Researcher: The target is the PTS transporter subunit EIIB from Agathobaculum: MQLSEAGVAGCAAAMLAAVGGRDNVLSIGSCMTRLRLCLRDSAAVDEAGLRAAGAAGVLRRADGEVHVVIGAGVHRLAREMEKLVQ

The starting minibinder is: SLSYEEIADRWFEVIEKLEKLTKEEVTKEELEEAISLFVQLLFSGEEMKYPKGAEEIVDRIDPVAEKFLTKEEFEKMYKKAYKELKEANQ

Structure prediction before any mutation:
Amino acid sequence: MQLSEAGVAGCAAAMLAAVGGRDNVLSIGSCMTRLRLCLRDSAAVDEAGLRAAGAAGVLRRADGEVHVVIGAGVHRLAREMEKLVQ
Amino acid sequence: SLSYEEIADRWFEVIEKLEKLTKEEVTKEELEEAISLFVQLLFSGEEMKYPKGAEEIVDRIDPVAEKFLTKEEFEKMYKKAYKELKEANQ
């Protein structure tokens, strides 16, 4: 599934809930295809919830980061998620 | 239709070539193929088919896309590939 501009804010809220809520998020970044998240507790991540919100996949990295594969629209998604965390 | 492994094997052939090309040497068709195969790998079916081994695919597409495409160009190609995938699976 890919994001539409009209649905990005709703997807951002759903993804934030799926990664344990705003209090669980330490930082949000993005690359060309994915979100890069630093979380307090990565065990709180609901991978099925992320896919339901529009993620193509979830990668748990060796450095502790959680990467959420989005594809098109990821930078807009990251900005919307930042708004919700602040 | 091709298996996940067949799509991945082709994708690795394509990405290895693209990693060696300059912007002057690359074609739009090569970039579209790399993105199309990437999209096919991402949406190959079930959650269990997105394994830890897919990390290399995700890690290698980003530098290639950044080298050759703006974010807007990447989004356009990605959306085209996704639309084609959905139409083929109907």

Modeller: Every structure and binding outcome here is a computed prediction, not a measurement.

Researcher: What would you expect from D62Q in the binder?

Modeller: Expect far weaker binding. Asp62, on helix 3, hydrogen-bonds to the side chain and backbone of target Thr33 and forms a salt bridge with target Arg34. With glutamine, no reliable complex emerges, so the negative charge, the shorter reach or both probably matter.

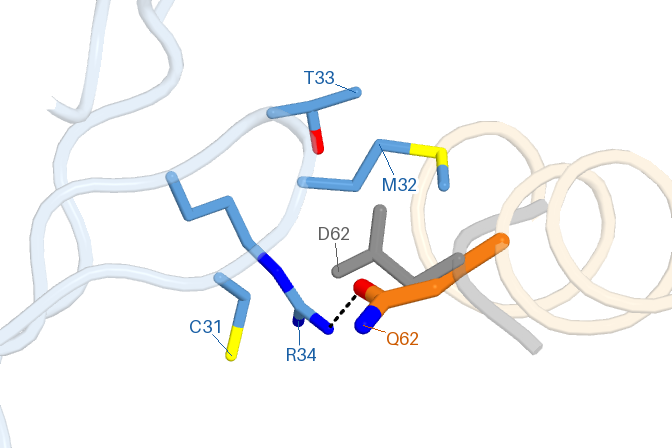
D62Q near target Thr33 and Arg34, with the old side chain gray, the new one orange and target residues blue. Throughout, dashed lines are the polar contacts of just the one model drawn; only those that persist from model to model count as bonds in the text.

Researcher: Does V58D strengthen binding?

Modeller: No, predicted binding gets far weaker. Binder Val58, on helix 3, rests against target Arg34, Leu59 and Val69. The aspartate variant has no dependable placement, plausibly because burying a charge against this largely hydrophobic patch is costly.

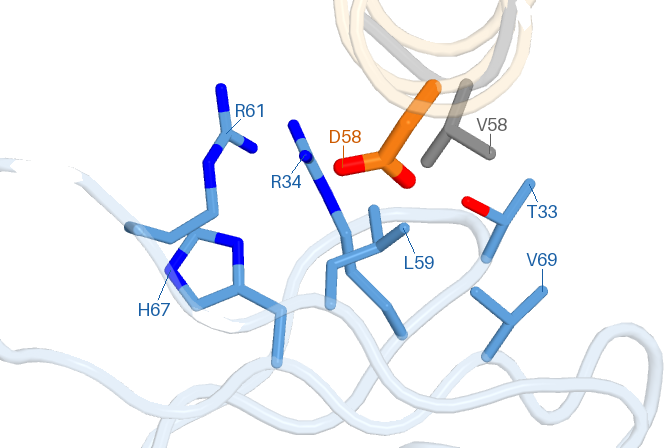
V58D laid onto the earlier design's pose, near target Arg34, Leu59 and Val69.

Researcher: Is combining E47K, D59E and D62L favourable?

Modeller: No, it is predicted to be very unfavourable, with no convincing complex. Binder Glu47, in a loop, has no steady contact, but Asp59 pairs with target Arg34 and Arg61, and leucine cannot replace Asp62's polar bonds. That loss is a likely cause, though the mutations are not separated.

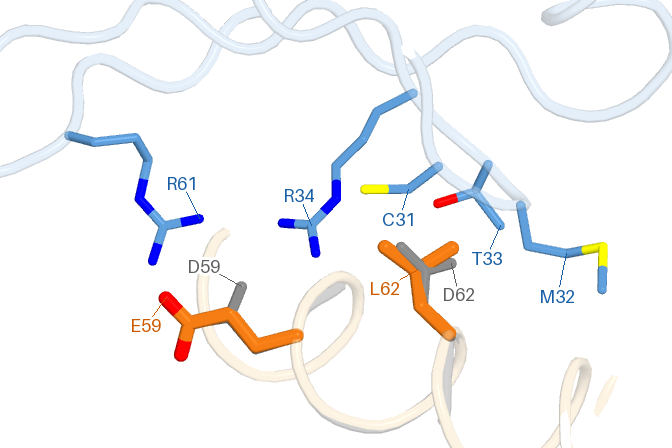
D62L and D59E laid onto the earlier design's pose, near target Thr33, Arg34 and Arg61.

Researcher: Does V58Q leave binding unchanged?

Modeller: No, modelled binding goes down. Glutamine still meets target Leu59 and Val69 but loses valine's packing on Arg34, while binder Glu55 gains a salt bridge to target Arg61. A neutral polar group seems to suit this patch better than aspartate, but worse than valine.

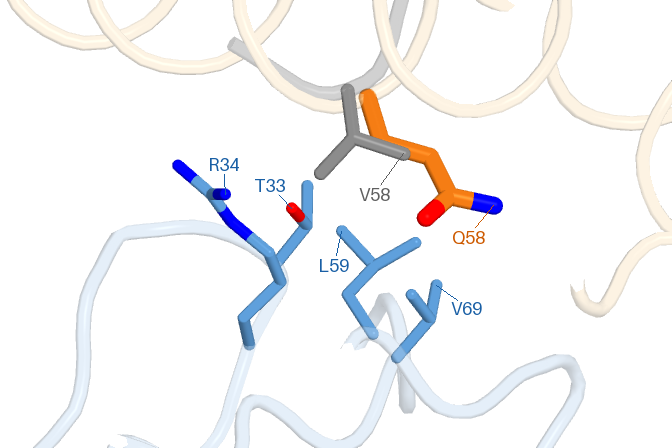
V58Q with target Arg34, Leu59 and Val69.

Researcher: What should I expect from F74M?

Modeller: Expect weaker binding. Phe74, on binder helix 4, lies against target Met32 and Thr33, whereas methionine keeps only Met32. A flexible chain probably covers this surface less well than a flat ring. Binder Glu55 also shifts from target Leu59 to Arg61.

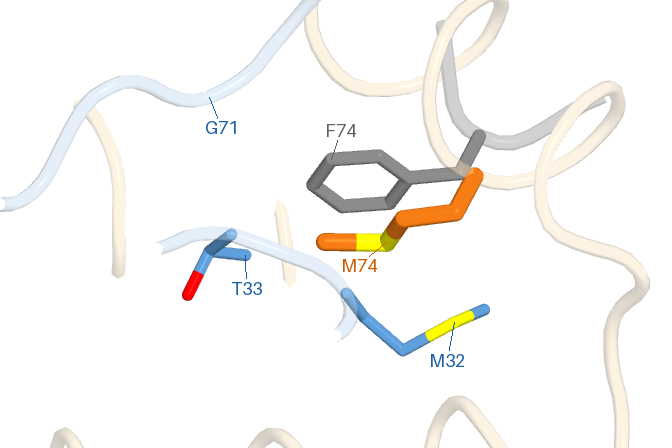
F74M with target Met32, Thr33 and Gly71.

Researcher: Does L69V make binding stronger?

Modeller: No, predicted binding stays about the same, so leucine remains. Either side chain in this binder loop only grazes target Met32, which may be why shortening it matters little.

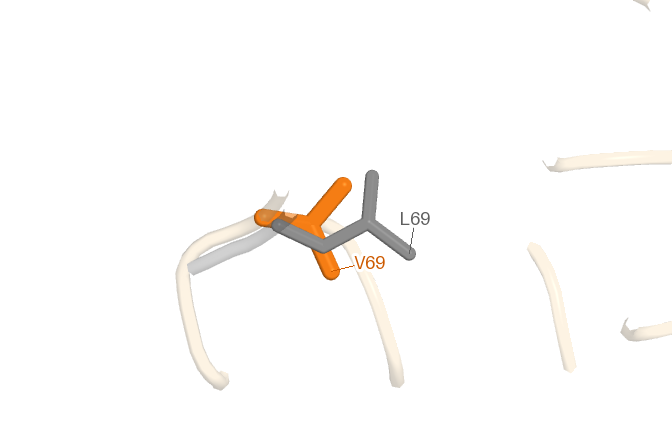
L69V, with no target residue close enough to be drawn.

Researcher: Could you say whether D59P, E66F and Y78N together are favourable?

Modeller: They are computed to be strongly unfavourable, leaving the binder's placement uncertain. The mutations remove Asp59's salt bridges and replace Glu66, which touches target Met32, and Tyr78, which covers target Gly71 and Ala72. Proline may also distort helix 3, but no single mutation can be blamed.

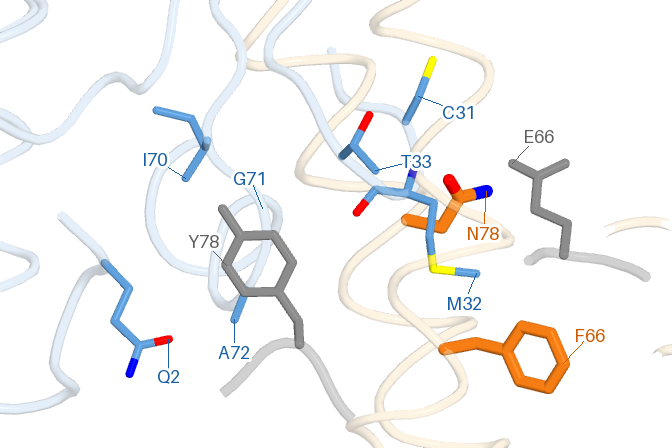
Y78N and E66F laid onto the earlier design's pose, near target Met32, Gly71 and Ala72.

Researcher: Is binding unchanged by D59S?

Modeller: No, predicted binding falls. Serine only brushes target Arg34, giving up aspartate's salt bridges to Arg34 and Arg61. Binder Glu55 picks up a bridge to target Arg61, apparently without making up for an acid that engages both arginines.

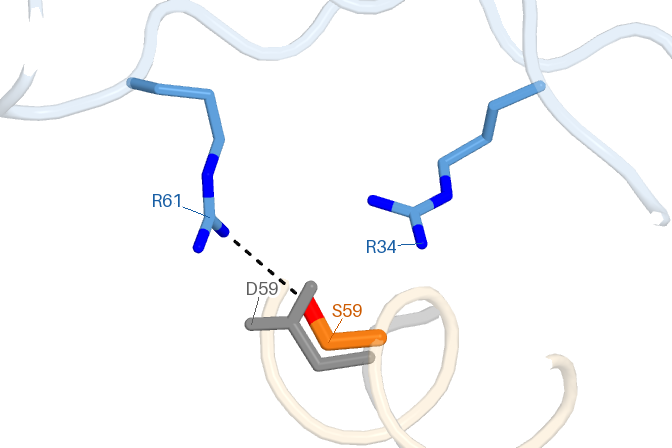
D59S with target Arg34 and Arg61.

Researcher: What would F74T do?

Modeller: Expect far weaker binding. The ring against target Met32 and Thr33 is gone, and no trustworthy complex results. Small, polar threonine fares worse than methionine, suggesting that this position needs hydrophobic bulk.

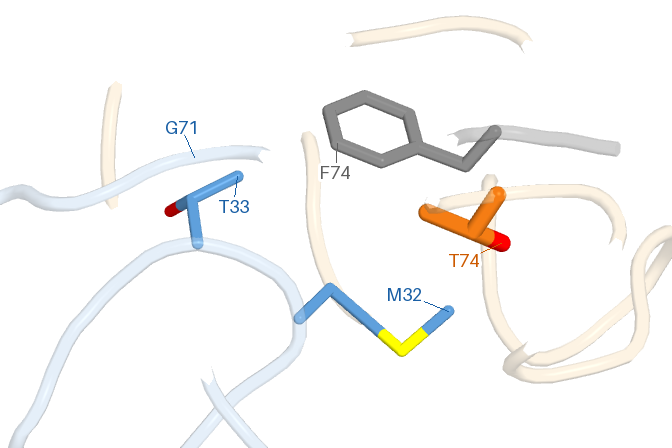
F74T with target Met32, Thr33 and Gly71.

Researcher: Does E47L strengthen binding?

Modeller: Yes, it strengthens predicted binding, and this variant replaces the start as the running best. Where glutamate has no lasting contact, leucine lightly touches target Ala56. Neighbouring binder Met48 now settles on target Gly57 and Leu59, while binder Glu55 moves from Leu59 to target Arg61. A more hydrophobic loop may sit better along this target strand.

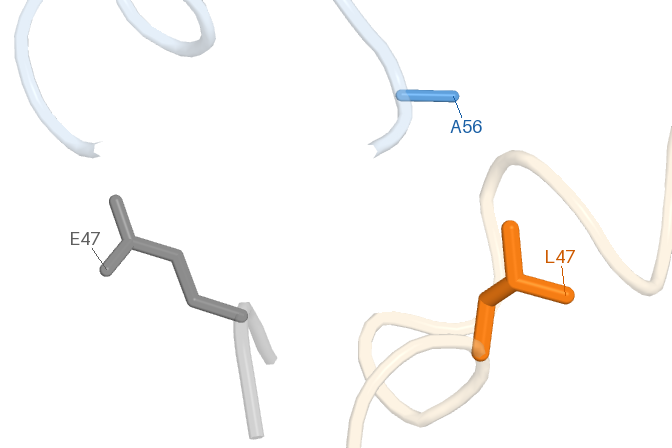
E47L near target Ala56, with the old binder laid onto the new pose.

Researcher: Is adding K79N favourable?

Modeller: Yes, it is predicted to be favourable, and it joins E47L in the running best. Lys79, on binder helix 4, sits near the likewise positive target Arg76. Asparagine presumably relieves that repulsion, and it contacts target Gln2. Binder Leu47 and Phe74 gain packing on target Ala56 and Ala72 respectively, although binder Asp62 loses its bond to the target Thr33 backbone.

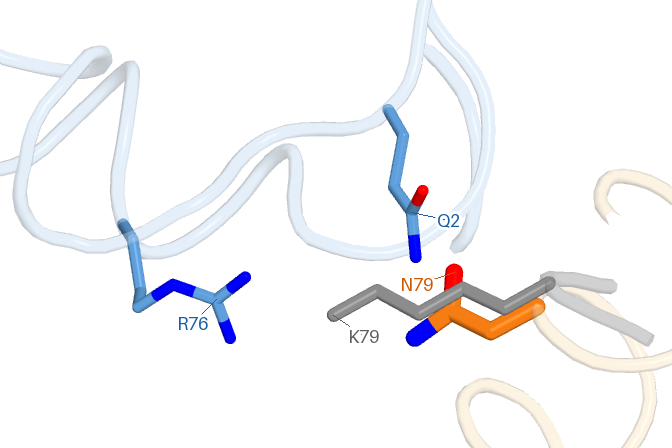
K79N with target Gln2 and Arg76.

Researcher: Do G45S, F74Y and Y78L together leave binding unchanged?

Modeller: No, modelled binding drops sharply, with no credible bound arrangement. In the running best, loop residue Gly45 skims target Arg51, Phe74 meets target Met32, Thr33 and Ala72, and Tyr78 covers target Gly71 and Ala72. Adding a hydroxyl to one ring and removing the other could spoil that fit, but the three effects cannot be told apart.

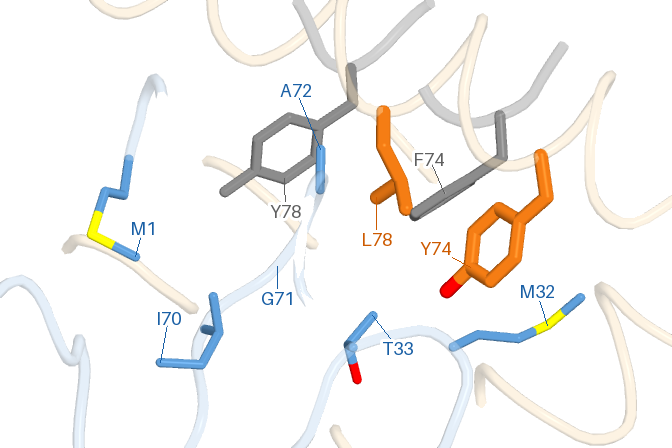
F74Y and Y78L with target Met32, Thr33, Gly71 and Ala72.

Researcher: What would you expect with K71R?

Modeller: Expect roughly unchanged binding, so the running best stands. Lys71, on binder helix 4, touches target Met32 and His75 and hydrogen-bonds to the histidine. Arginine keeps only the His75 packing, and binder Asn79 loses target Gln2. The contacts do not explain why these losses cost so little.

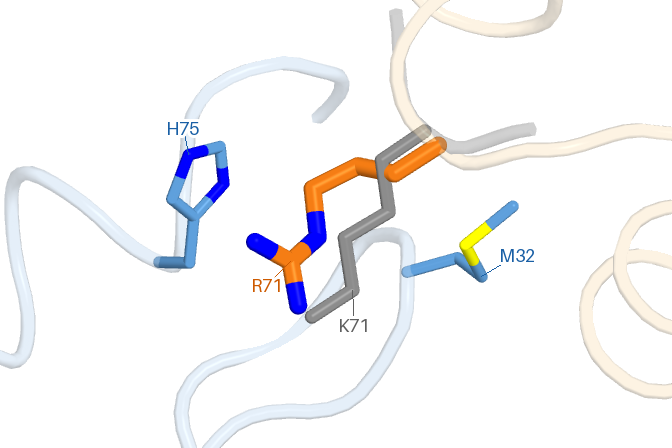
K71R with target Met32 and His75.

Researcher: Do F43E, K71E and N79L together strengthen binding?

Modeller: Yes, predicted binding is stronger, and all three enter the running best. Glu43, on binder helix 2, has less contact with target Met1 than phenylalanine does. Binder Glu71 still packs against target Met32 and His75 without the hydrogen bond, and Leu79 keeps the contact with target Gln2. Binder Leu47 reaches target Val69, Met48 reaches target Val58, and Asp62 regains its backbone bond. These wider adjustments may help, but no one mutation earns the credit.

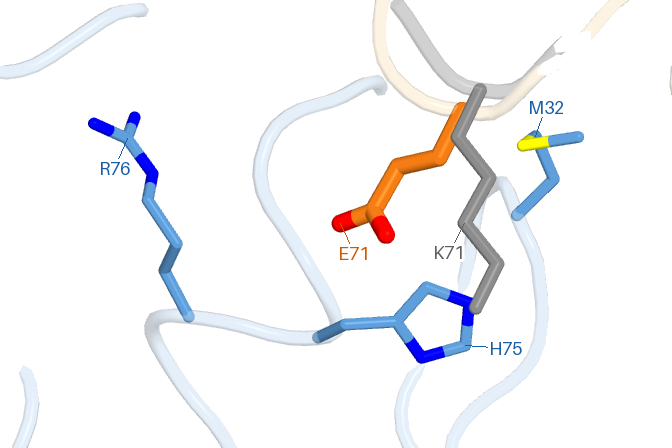
K71E with target Met32, His75 and Arg76.

Researcher: Would E43A be a favourable change?

Modeller: It is predicted to be neutral, so Glu43 stays. Alanine gives up a faint contact with target Met1, suggesting that the glutamate itself contributes little.

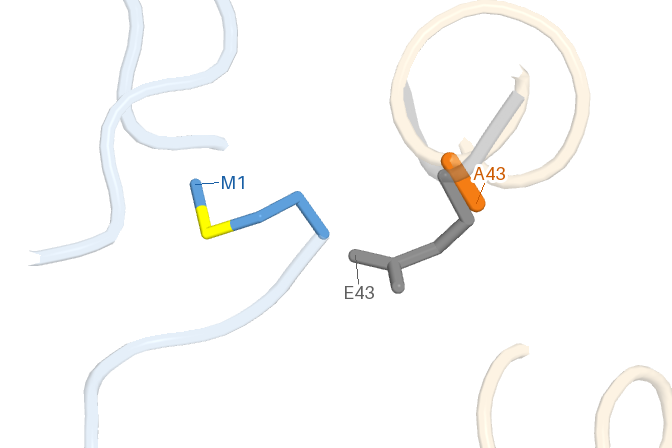
E43A with target Met1.

Researcher: Does binding stay the same with A54Y?

Modeller: No, computed binding goes down. Ala54, on binder helix 3, hardly reaches target Leu59. Tyrosine hydrogen-bonds to the backbone of target Gly57 and Val58 and presses against Gly57, Leu59 and Val69. However, binder Leu47 loses target Ala56 and Val69, and binder Met48 loses target Val58. The ring seems to displace loop packing worth more than its own contacts.

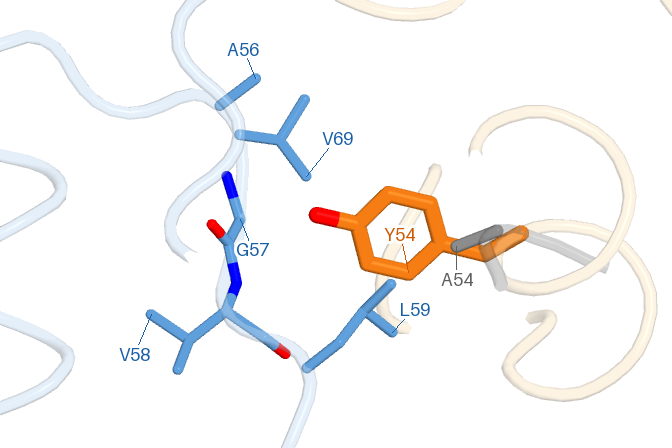
A54Y with target Gly57, Val58, Leu59 and Val69.

Researcher: Which design is best overall?

Modeller: The variant carrying F43E, E47L, K71E and K79L, which has a confidently modelled interface and far better predicted binding than the start: SLSYEEIADRWFEVIEKLEKLTKEEVTKEELEEAISLFVQLLESGELMKYPKGAEEIVDRIDPVAEKFLTEEEFEKMYLKAYKELKEANQ

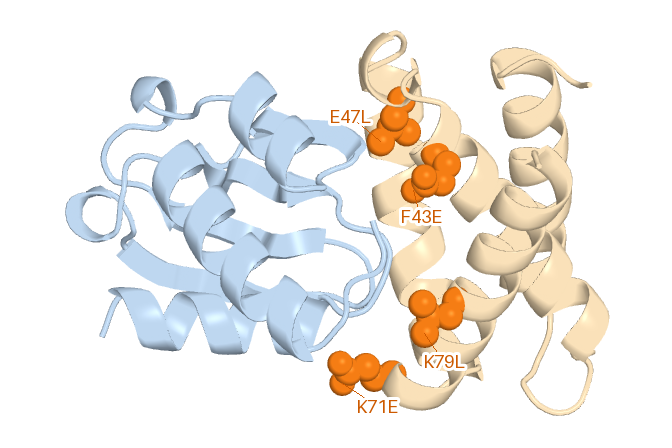
The final complex, with the target pale blue, the binder pale orange and side chains that differ from the start as orange spheres.

Researcher: What does this target want from a binder?

Modeller: The predictions favour aspartate at binder position 62 for target Thr33 and Arg34, and another at 59 for target Arg34 and Arg61. Around these acids they favour hydrophobic packing: binder Val58 against target Leu59 and Val69, Phe74 over target Met32 and Thr33, and Leu47 with Met48 along the target strand from Ala56 to Leu59. An uncharged residue appears preferable at 79, near target Arg76. Binder Tyr78 looks worth keeping, though no variant isolates it, while positions 43, 69 and 71 allow some variation.

They disfavour polar side chains at binder position 58, smaller ones at 74, loss of the acid at 59 or 62, and a bulky residue at 54 that competes with the loop.